# Nanobody replacements against a Microbacteriaceae family 1 glycosyltransferase

The surface this nanobody covers lies near the C-terminal end of the target sequence, which comes from a family 1 glycosyltransferase of Microbacteriaceae and may represent one domain. It spans helices, a short strand and neighboring loops, with small and aliphatic residues set among charged side chains.

Target sequence: MIRLLWRLYHLTPWRQRRLLQRADAVVTVSETTREILRRYKSTTRPIVVVPNAAGEPDEASAALAASLPDRSAARSLVYMGSFMPHKNVESLARAMRLLPDYELHFMSRASDETVEMLRSLAPTAKLVFHQGASDEECRATFARATAVVGTSRDEGFGIPLVEAMSLGTPIVVSDIPIFREVGGDAAVYVDPLSAKGIADGVRVLEDSAVWRKLSARARERAATYSWRTSARALFTLLSEVGRR

Starting nanobody (VHH): QVQLVESGGGLVQAGGSLRLSCAVSGRTFGYFAMGWFRQAPGKEREFVAGISSSGGRTYVADSAKGRFTISRDNAKNSVYLQMDSLKPEDTALYYCAADVYFPPGSAPNPNNYVYWGQGTQVTVSS

This is the structural model for those sequences.
């Protein structure tokens, strides 16, 4: 009998530990999370990393991205995520004060209070609130963008980053372990507490040669997170555990 | 855009020392990891030493370990290669190169570097 744990978010810490101890193996989405589980000795069972993936881009967004092989001059940044405090969207807004030639697109729904707060931090910046963009709108916005940006101080995996990278869009992200794991050589890493550092990191991508090289790396990196690759890793694990 | 200019090469006797410098133009130097590569006649370009954008990590190729030290000064937009205990087999054209990524624990692939200098010749006589 094979028992795998995929979802623990509705359980108390005591119930989470109990389930982890009864499973044949534990599956997690990142090396970063596996290291946390090992450090706190949350289980003695094998811990296998099966990353989340993005689907293949649809034909329309792939064609749009292909029509824009150099977006270093697009001056468009995209944020895809919530407005929770750990996402640190405030520092991203402050950085936009130093990027007056850029637009920053917020794809998720934001309350009127959040919009007012962000506009007050960057009153002269070009902030665009999509108020809950459709998947098609998000992919099109990624495909036109210079970069996708993320200033989180803590993050689980960052599925939107992989989606953007699949469209050849480089990322400018916090220098934290999970973003290093996801972004690899396809990202510019910034201090999330430095508005100037965030802005200067964005401007690294204004060099066409840098942008094109990171775009190619982003496509290659996103391919390692395909659902086909993750399905193979899971199938291999199930085969190994089933033989025991 | 970003330009790299190497200097400090020359002729030196075996056992001697040289210090190579690489001056880097542009305001984004602090985001670039830097590397030194070398190419001897008839051979492929090989990695010598690399340093992360902050300077906090370095990696030196086995052929140069213990003899060469890479450092950087971000205030002066410069990277240095201190070469001690030079051998005739160190004779080569030495290149400075830049990229935004510096791999942990391994020699970087030269094909991934965005910017290259023109090189400075180091000749070590026996």
């Amino acid at each position: 009998m094979i028992r795998l744990l995929w979802r623990l978010y509705h359980l108390t810490p005591w119930r989470q530990r109990r389930l982890l101890q009864r499973a044949d193996a534990v599956v997690t989405v990142s090396e970063t999370t596996r290291e946390i589980l090992r450090r706190y000795k949350s289980t003695t069972r094998p811990i296998v990393v099966v990353p989340n993936a993005a689907g293949e881009p649809d034909e329309a967004s792939a064609a749009l991205a292909a029509s824009l092989p150099d977006r270093s001059a697009a001056r468009s940044l995209v944020y895809m995520g919530s407005f929770m405090p750990h996402k640190n969207v405030e520092s991203l807004a402050r950085a936009m004060r130093l990027l007056p030639d850029y637009e920053l697109h917020f794809m998720s729904r934001a309350s009127d209070e959040t919009v007012e707060m962000l506009r007050s931090l960057a009153p002269t910046a070009k902030l665009v609130f999509h108020q809950g963009a459709s998947d098609e709108e998000c992919r099109a916005t990624f495909a036109r963008a210079t970069a996708v940006v993320g200033t989180s101080r803590d993050e689980g995996f960052g599925i939107p980053l992989v989606e953007a990278m699949s469209l050849g869009t480089p990322i400018v992200v916090s220098d934290i372990p999970i973003f290093r794991e996801v972004g690899g050589d396809a990202a510019v890493y910034v201090d999330p507490l430095s508005a100037k550092g965030i802005a200067d990191g964005v401007r690294v991508l204004e060099d066409s040669a840098v942008w094109r090289k990171l775009s190619a790396r982003a496509r290659e990196r996103a391919a390692t997170y395909s659902w086909r690759t993750s399905a193979r890793a899971l199938f291999t694990l199930l085969s190994e555990v089933g033989r025991r | 855009q970003v330009q790299l200019v190497e200097s400090g090469g020359g002729l030196v006797q075996a056992g001697g020392s040289l210090r190579l410098s690489c001056a880097v133009s542009g305001r984004t130097f602090g985001y670039f990891a830097m590397g030194w590569f070398r190419q001897a006649p008839g051979k492929e370009r090989e990695f010598v030493a690399g340093i992360s954008s902050s300077g906090g990590r370095t990696y030196v190729a086995d052929s140069a370990k213990g003899r060469f030290t890479i450092s950087r000064d971000n205030a002066k937009n410069s990277v240095y290669l201190q070469m001690d205990s030079l051998k005739p087999e160190d004779t080569a054209l030495y290149y400075c190169a830049a990229d935004v990524y510096f791999p942990p624990g391994s020699a970087p692939n030269p094909n991934n570097y965005v910017y290259w200098g023109q090189g400075t010749q180091v000749t070590v006589s026996s």

All structures and binding effects here come from computational prediction, and none has been measured. Numbering is sequential along each chain and follows no antibody scheme.

The binder starts out using two loops. In CDR1, R27 forms a salt bridge with target D200, while T28 and Y31 rest against target V204. CDR3 reaches from the target's G184–D185 loop to the helix bearing V210, K213, L214 and R217. Each candidate is made from the current lead, initially the starting nanobody, and compared with it.

## N112Q/Y113T

In terms of predicted binding, N112Q/Y113T is a large step backward from the current lead. In the binder's CDR3, N112 makes a backbone hydrogen bond with target R217, and Y113 only grazes target K213. The candidate has no reliable docked pose, so neither the longer amide nor the lost ring can be singled out. Both replacements are dropped.

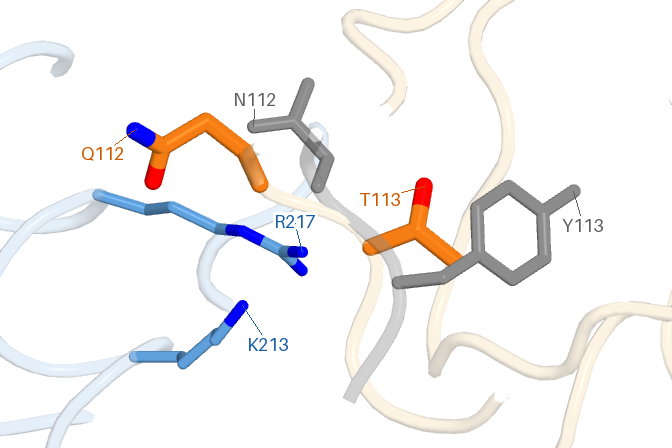
N112Q/Y113T near target K213 and R217, with old side chains in gray, new ones in orange and target residues in blue. The close-ups each come from a single predicted structure, whose polar contacts are dashed; the text follows the consensus of the predictions, so the two can differ.

## D99F

If D99F is applied to the binder, predicted binding falls sharply. The CDR3 aspartate forms a salt bridge with target R217, and with phenylalanine the complex cannot be modelled with confidence. The replacement both removes a charge and adds a bulky ring, and either could be responsible. The lead keeps D99.

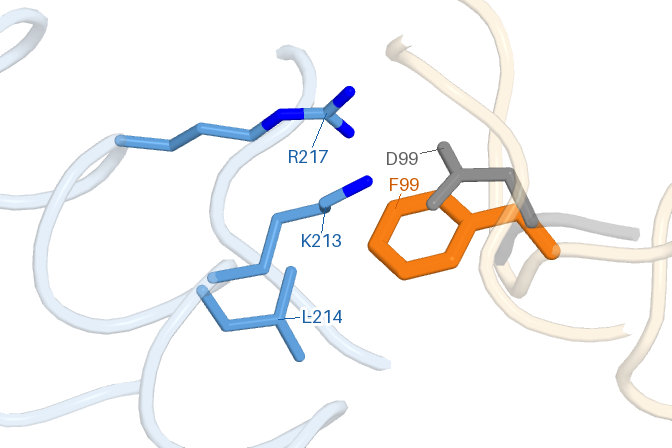
D99F with target K213, L214 and R217.

## Y101G/N112Y

The Y101G/N112Y candidate is predicted to be a far worse binder than the current lead. Binder Y101 lies against target G184 and D185, and glycine removes that ring while making CDR3 more flexible. Tyrosine at 112 adds bulk where the binder meets target R217. No dependable pose emerges to separate the two effects, and neither replacement is kept.

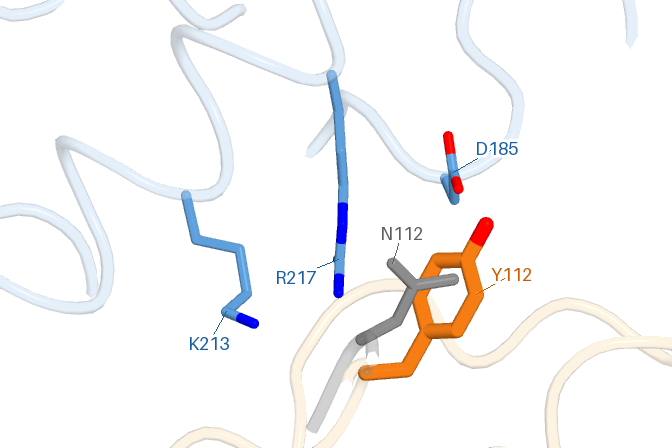
N112Y with target D185, K213 and R217.

## D99E/V114Q

Carrying D99E/V114Q, the binder is expected to be much weaker than the current lead. Glutamate retains the charge that pairs with target R217 but carries it farther out. Glutamine puts a polar group where binder V114 touches target A209 and K213. Either might disturb CDR3, but the candidate's placement is too uncertain to tell, and the lead stands.

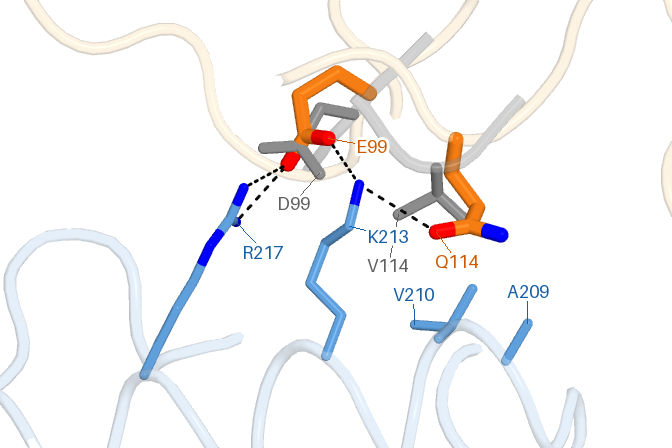
D99E/V114Q with target A209, V210, K213 and R217.

## V114F

V114F in the binder is expected to raise affinity for the target. Valine contacts target A209 and K213, whereas phenylalanine lies against V210 and K213. A broad nonpolar ring plausibly covers the target's valine and the hydrocarbon stem of its lysine more fully. This candidate becomes the current lead.

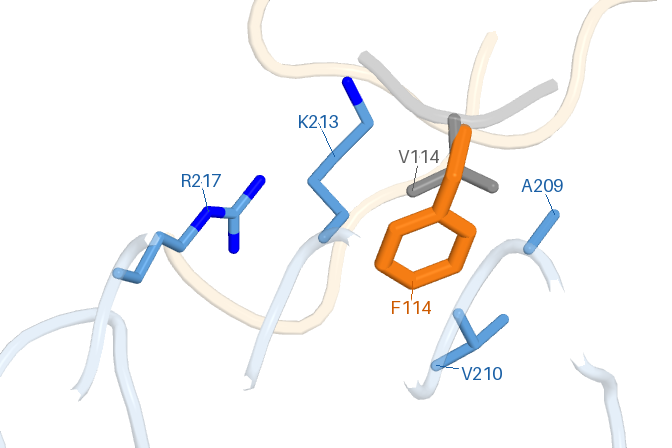
V114F with target A209, V210, K213 and R217.

## Y31A

In comparison to the current lead, the binder carrying Y31A shows a predicted gain in affinity. The CDR1 tyrosine presses on target V188, D200, G201 and V204 and hydrogen-bonds to the backbone of G197. Alanine only brushes V188, G201 and V204, and the salt bridge from binder R27 to target D200 also disappears.

Other contacts form, however: binder T28 reaches target R203, V100 reaches V188, and F114 reaches L214. The large ring may have been keeping the rest of the binder from settling onto the surface. Y31A is carried forward.

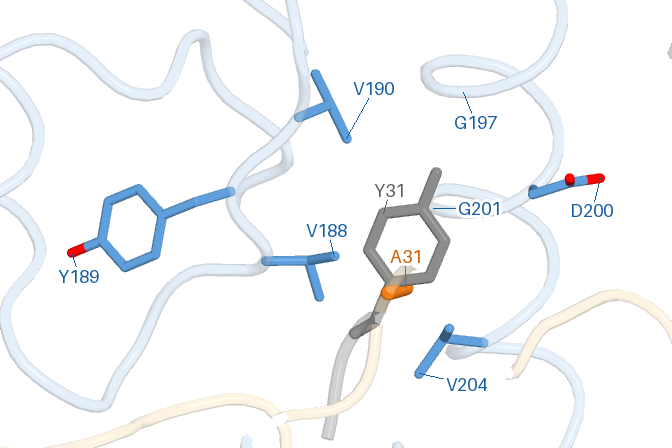
Y31A with target V188, Y189, V190, G197, D200, G201 and V204.

## A31V/D99S

For modelled binding, A31V/D99S is an improvement over the current lead. Valine turns alanine's glancing contacts into packing against target D200, G201 and V204, and binder T28 now touches D200 too. Serine gives up the salt bridge to target R217 and finds no lasting partner. The backbone hydrogen bond with R217 passes from binder N112 to N111.

The salt bridge is evidently dispensable in this setting, although the comparison does not divide the credit between the replacements. Both enter the lead.

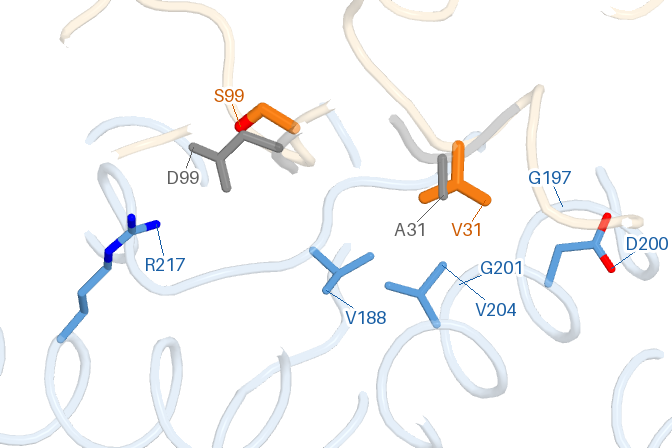
A31V/D99S with target V188, G197, D200, G201, V204 and R217.

## V31Y

With V31Y applied to the binder, computed binding drops steeply. Valine sits against target D200, G201 and V204, and restoring tyrosine leaves no trustworthy pose. The starting nanobody accommodates this ring, so its cost seems to depend on the surrounding residues. It may be too large for the way the current lead sits, and V31 stays.

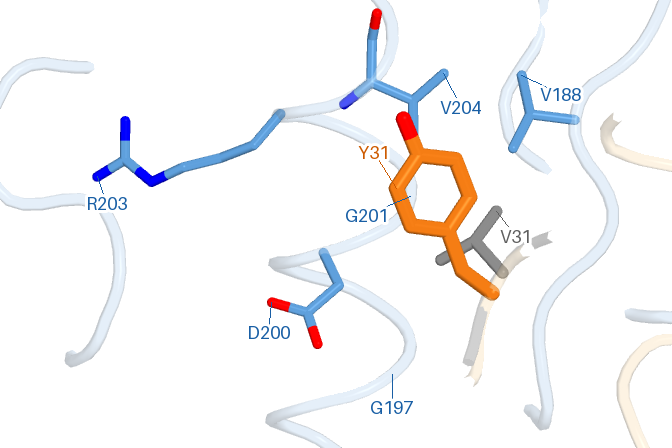
V31Y laid onto the earlier design's pose, with target V188, G197, D200, G201, R203 and V204.

## Y101W/Y115K

Against this target, Y101W/Y115K is predicted to bind much less well than the current lead. Tryptophan enlarges the binder ring lying on target G184 and D185. Lysine replaces the tyrosine that hydrogen-bonds to target D207 and packs against D207 and V210. Although lysine could in principle pair with that aspartate, the candidate finds no convincing pose. The cause stays unassigned, and both tyrosines remain.

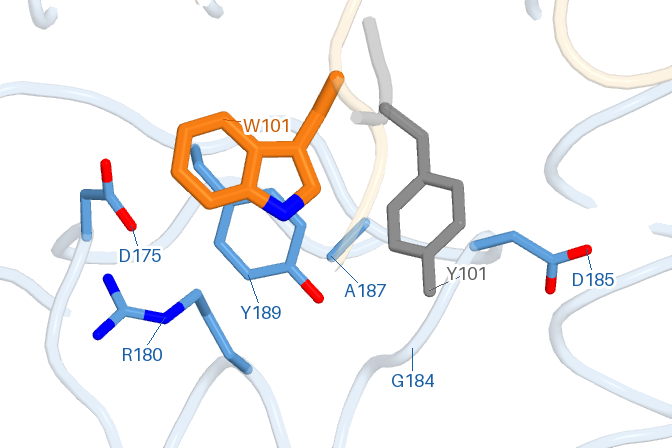
Y101W laid onto the earlier design's pose, with target D175, R180, G184, D185, A187 and Y189.

## F114Y

Carrying F114Y, the nanobody is modelled as a far weaker binder than the current lead. Phenylalanine contacts target V210, K213 and L214, while tyrosine keeps the first two and loses L214. The added hydroxyl may be poorly suited to this nonpolar patch, though the contact change alone hardly explains so large a loss. F114 is retained.

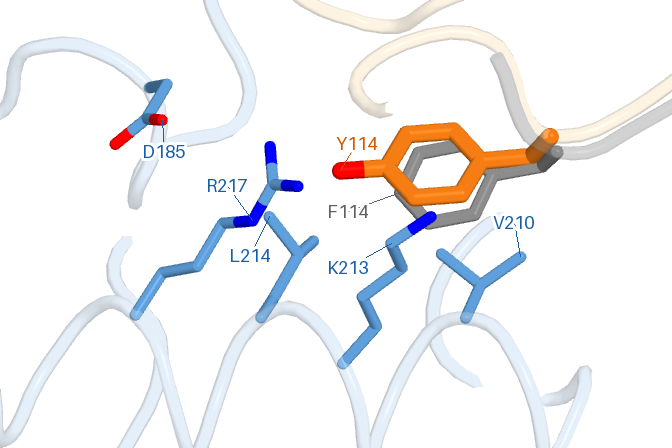
F114Y with target D185, V210, K213, L214 and R217.

## N112A/F114I

N112A/F114I is expected to lower affinity substantially. Binder N112 has only marginal contact with target D185 and R217, and alanine there makes a backbone hydrogen bond with R217. Isoleucine at 114 holds target V210 and K213 but falls short of L214. That lost packing may matter, but the paired replacement prevents a firm attribution. Neither is adopted.

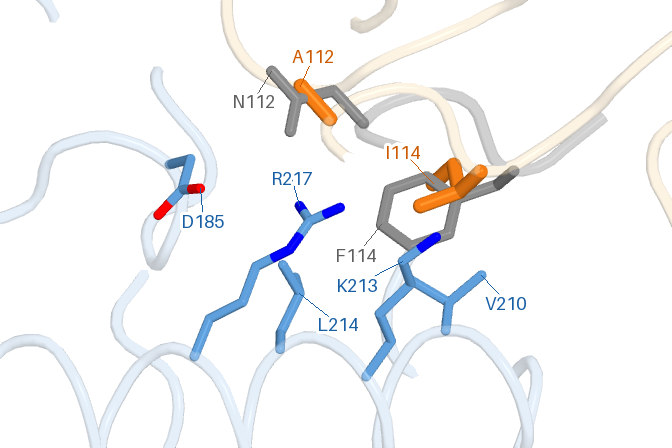
N112A/F114I with target D185, V210, K213, L214 and R217.

## V31A

Compared with the current lead, the binder carrying V31A shows a predicted loss of affinity. Alanine keeps target D200 but lets go of G201 and V204. Binder T28 loses D200, and Y115 no longer packs against target D207 and V210. A new salt bridge between binder R57 and target D175 does not make up the difference.

With S99 held constant, this comparison isolates the advantage of valine over alanine. Valine appears to fill the shallow site without crowding it, and it stays in the lead.

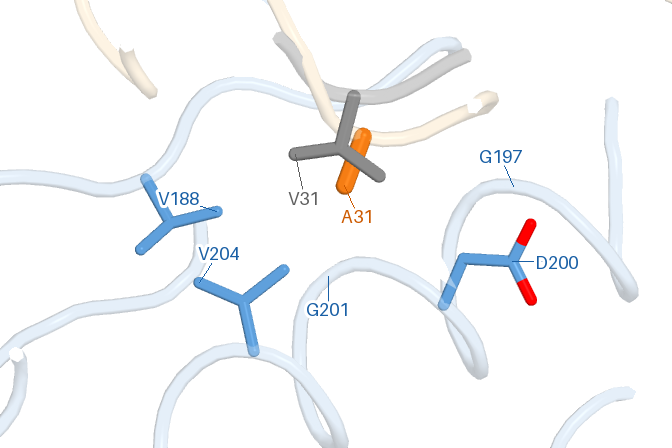
V31A with target V188, G197, D200, G201 and V204.

## V100M

In terms of predicted binding, V100M is a step down from the current lead. The CDR3 valine touches target V188 and L214. Methionine keeps V188 but trades L214 for V204, which suggests that the longer, more flexible chain fits this spot less snugly. It is not carried forward.

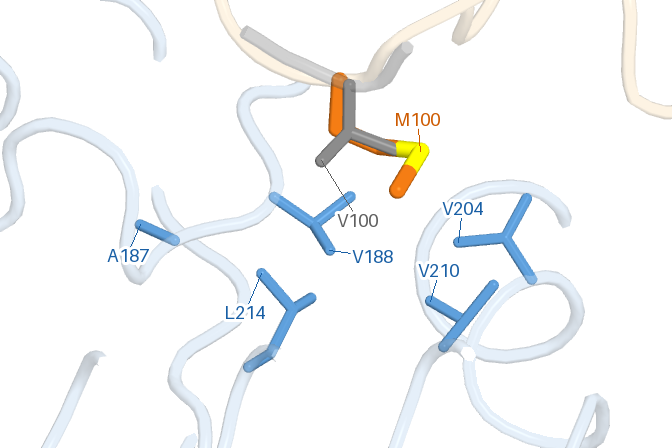
V100M with target A187, V188, V204, V210 and L214.

## V100T

If V100T is applied to the binder, binding is predicted to go up. Threonine has nearly the shape of valine, with a hydroxyl in place of a methyl group. It keeps the packing on target V188, gives up L214 and adds a hydrogen bond to the backbone of A187. Since methionine also loses L214, this bond and the compact shape probably make the difference. T100 joins the lead.

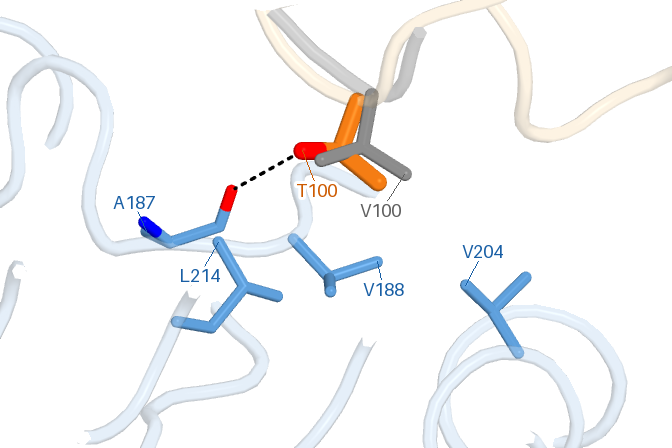
V100T with target A187, V188, V204 and L214.

## N111M

The N111M candidate is predicted to bind about as well as the current lead. Asparagine and methionine at this CDR3 position both make a backbone hydrogen bond with target R217. The contact runs through the binder's main chain, which would explain why the side chain matters little. With no clear gain, the lead keeps N111.

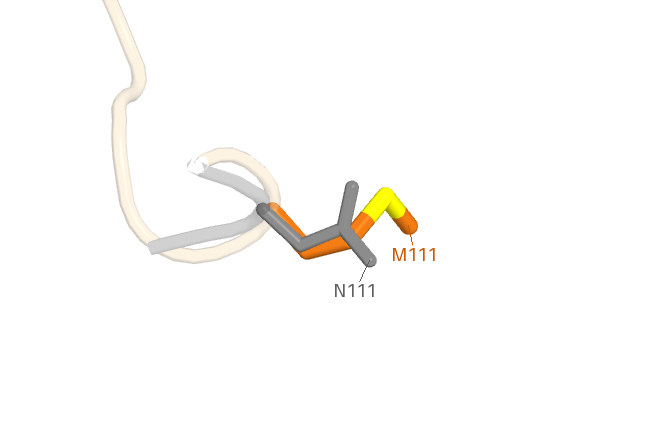
N111M, with no target residue close enough to be drawn.

## T28G/F114M

Carrying T28G/F114M, the binder is expected to be weaker than the current lead. Threonine in CDR1 packs against target D200, R203 and V204, whereas glycine only skims D200. Methionine at 114 keeps target V210 and L214 but loses K213. Both loops give up packing, so either could account for the decline, and both replacements are set aside.

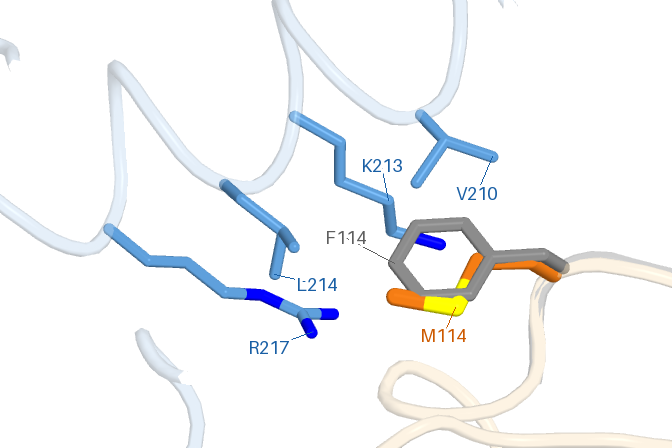
F114M with target V210, K213, L214 and R217.

## T28W

T28W in the binder is expected to lower affinity. Tryptophan touches the same target residues as threonine, D200, R203 and V204, but the hydrogen bond from binder T100 to the target's A187 backbone is lost. Extra bulk in CDR1 may shift the binder enough to disturb CDR3. T28 stays.

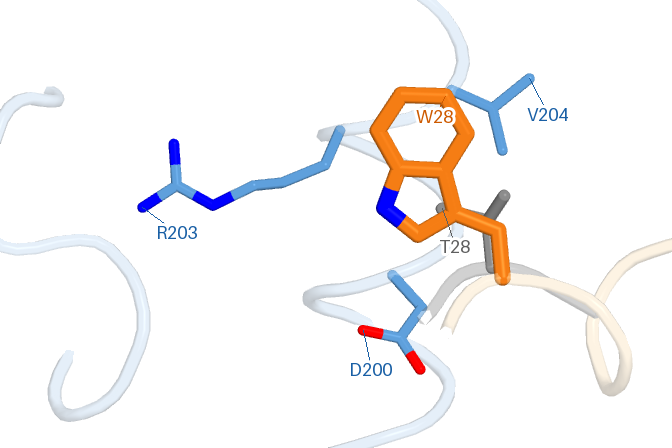
T28W with target D200, R203 and V204.

## The resulting design

The best design overall carries Y31V/D99S/V100T/V114F relative to the start. It has a confidently modelled interface and is predicted to bind far better than the starting nanobody.

Final sequence: QVQLVESGGGLVQAGGSLRLSCAVSGRTFGVFAMGWFRQAPGKEREFVAGISSSGGRTYVADSAKGRFTISRDNAKNSVYLQMDSLKPEDTALYYCAASTYFPPGSAPNPNNYFYWGQGTQVTVSS

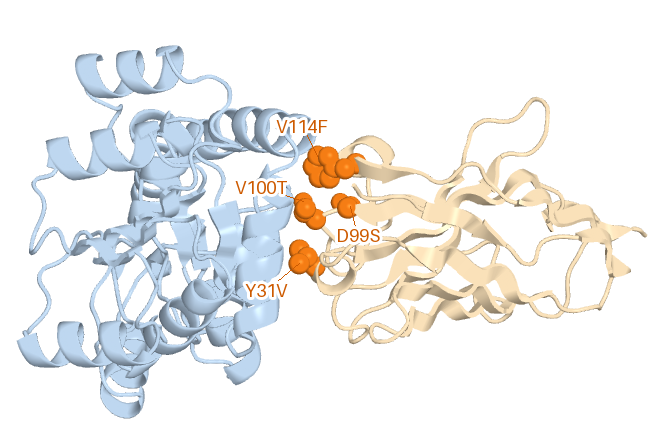
The whole final complex, with the target in pale blue, the binder in pale orange and side chains that differ from the start as orange spheres.

## What the predictions favor against this target

In CDR1, the predictions favor compact, branched side chains against the target helix bearing D200, G201, R203 and V204. Valine suits binder position 31 better than alanine or tyrosine, and threonine suits position 28 better than tryptophan.

In CDR3, they favor threonine at 100, where it can pack on target V188 and hydrogen-bond to the A187 backbone. At 114 they favor phenylalanine, a nonpolar ring spanning target V210, K213 and L214. Binder Y101 on target G184 and D185, and Y115 on D207 and V210, are reasonable to preserve, though neither is tested alone. Target R217 is held by hydrogen bonds from binder N111 and N112. Position 111 tolerates methionine, and serine at 99 is accepted without a salt bridge.

The replacements to avoid, on these predictions, are bulky rings at binder positions 28, 31 and 99, methionine at 100, and a ring hydroxyl at 114.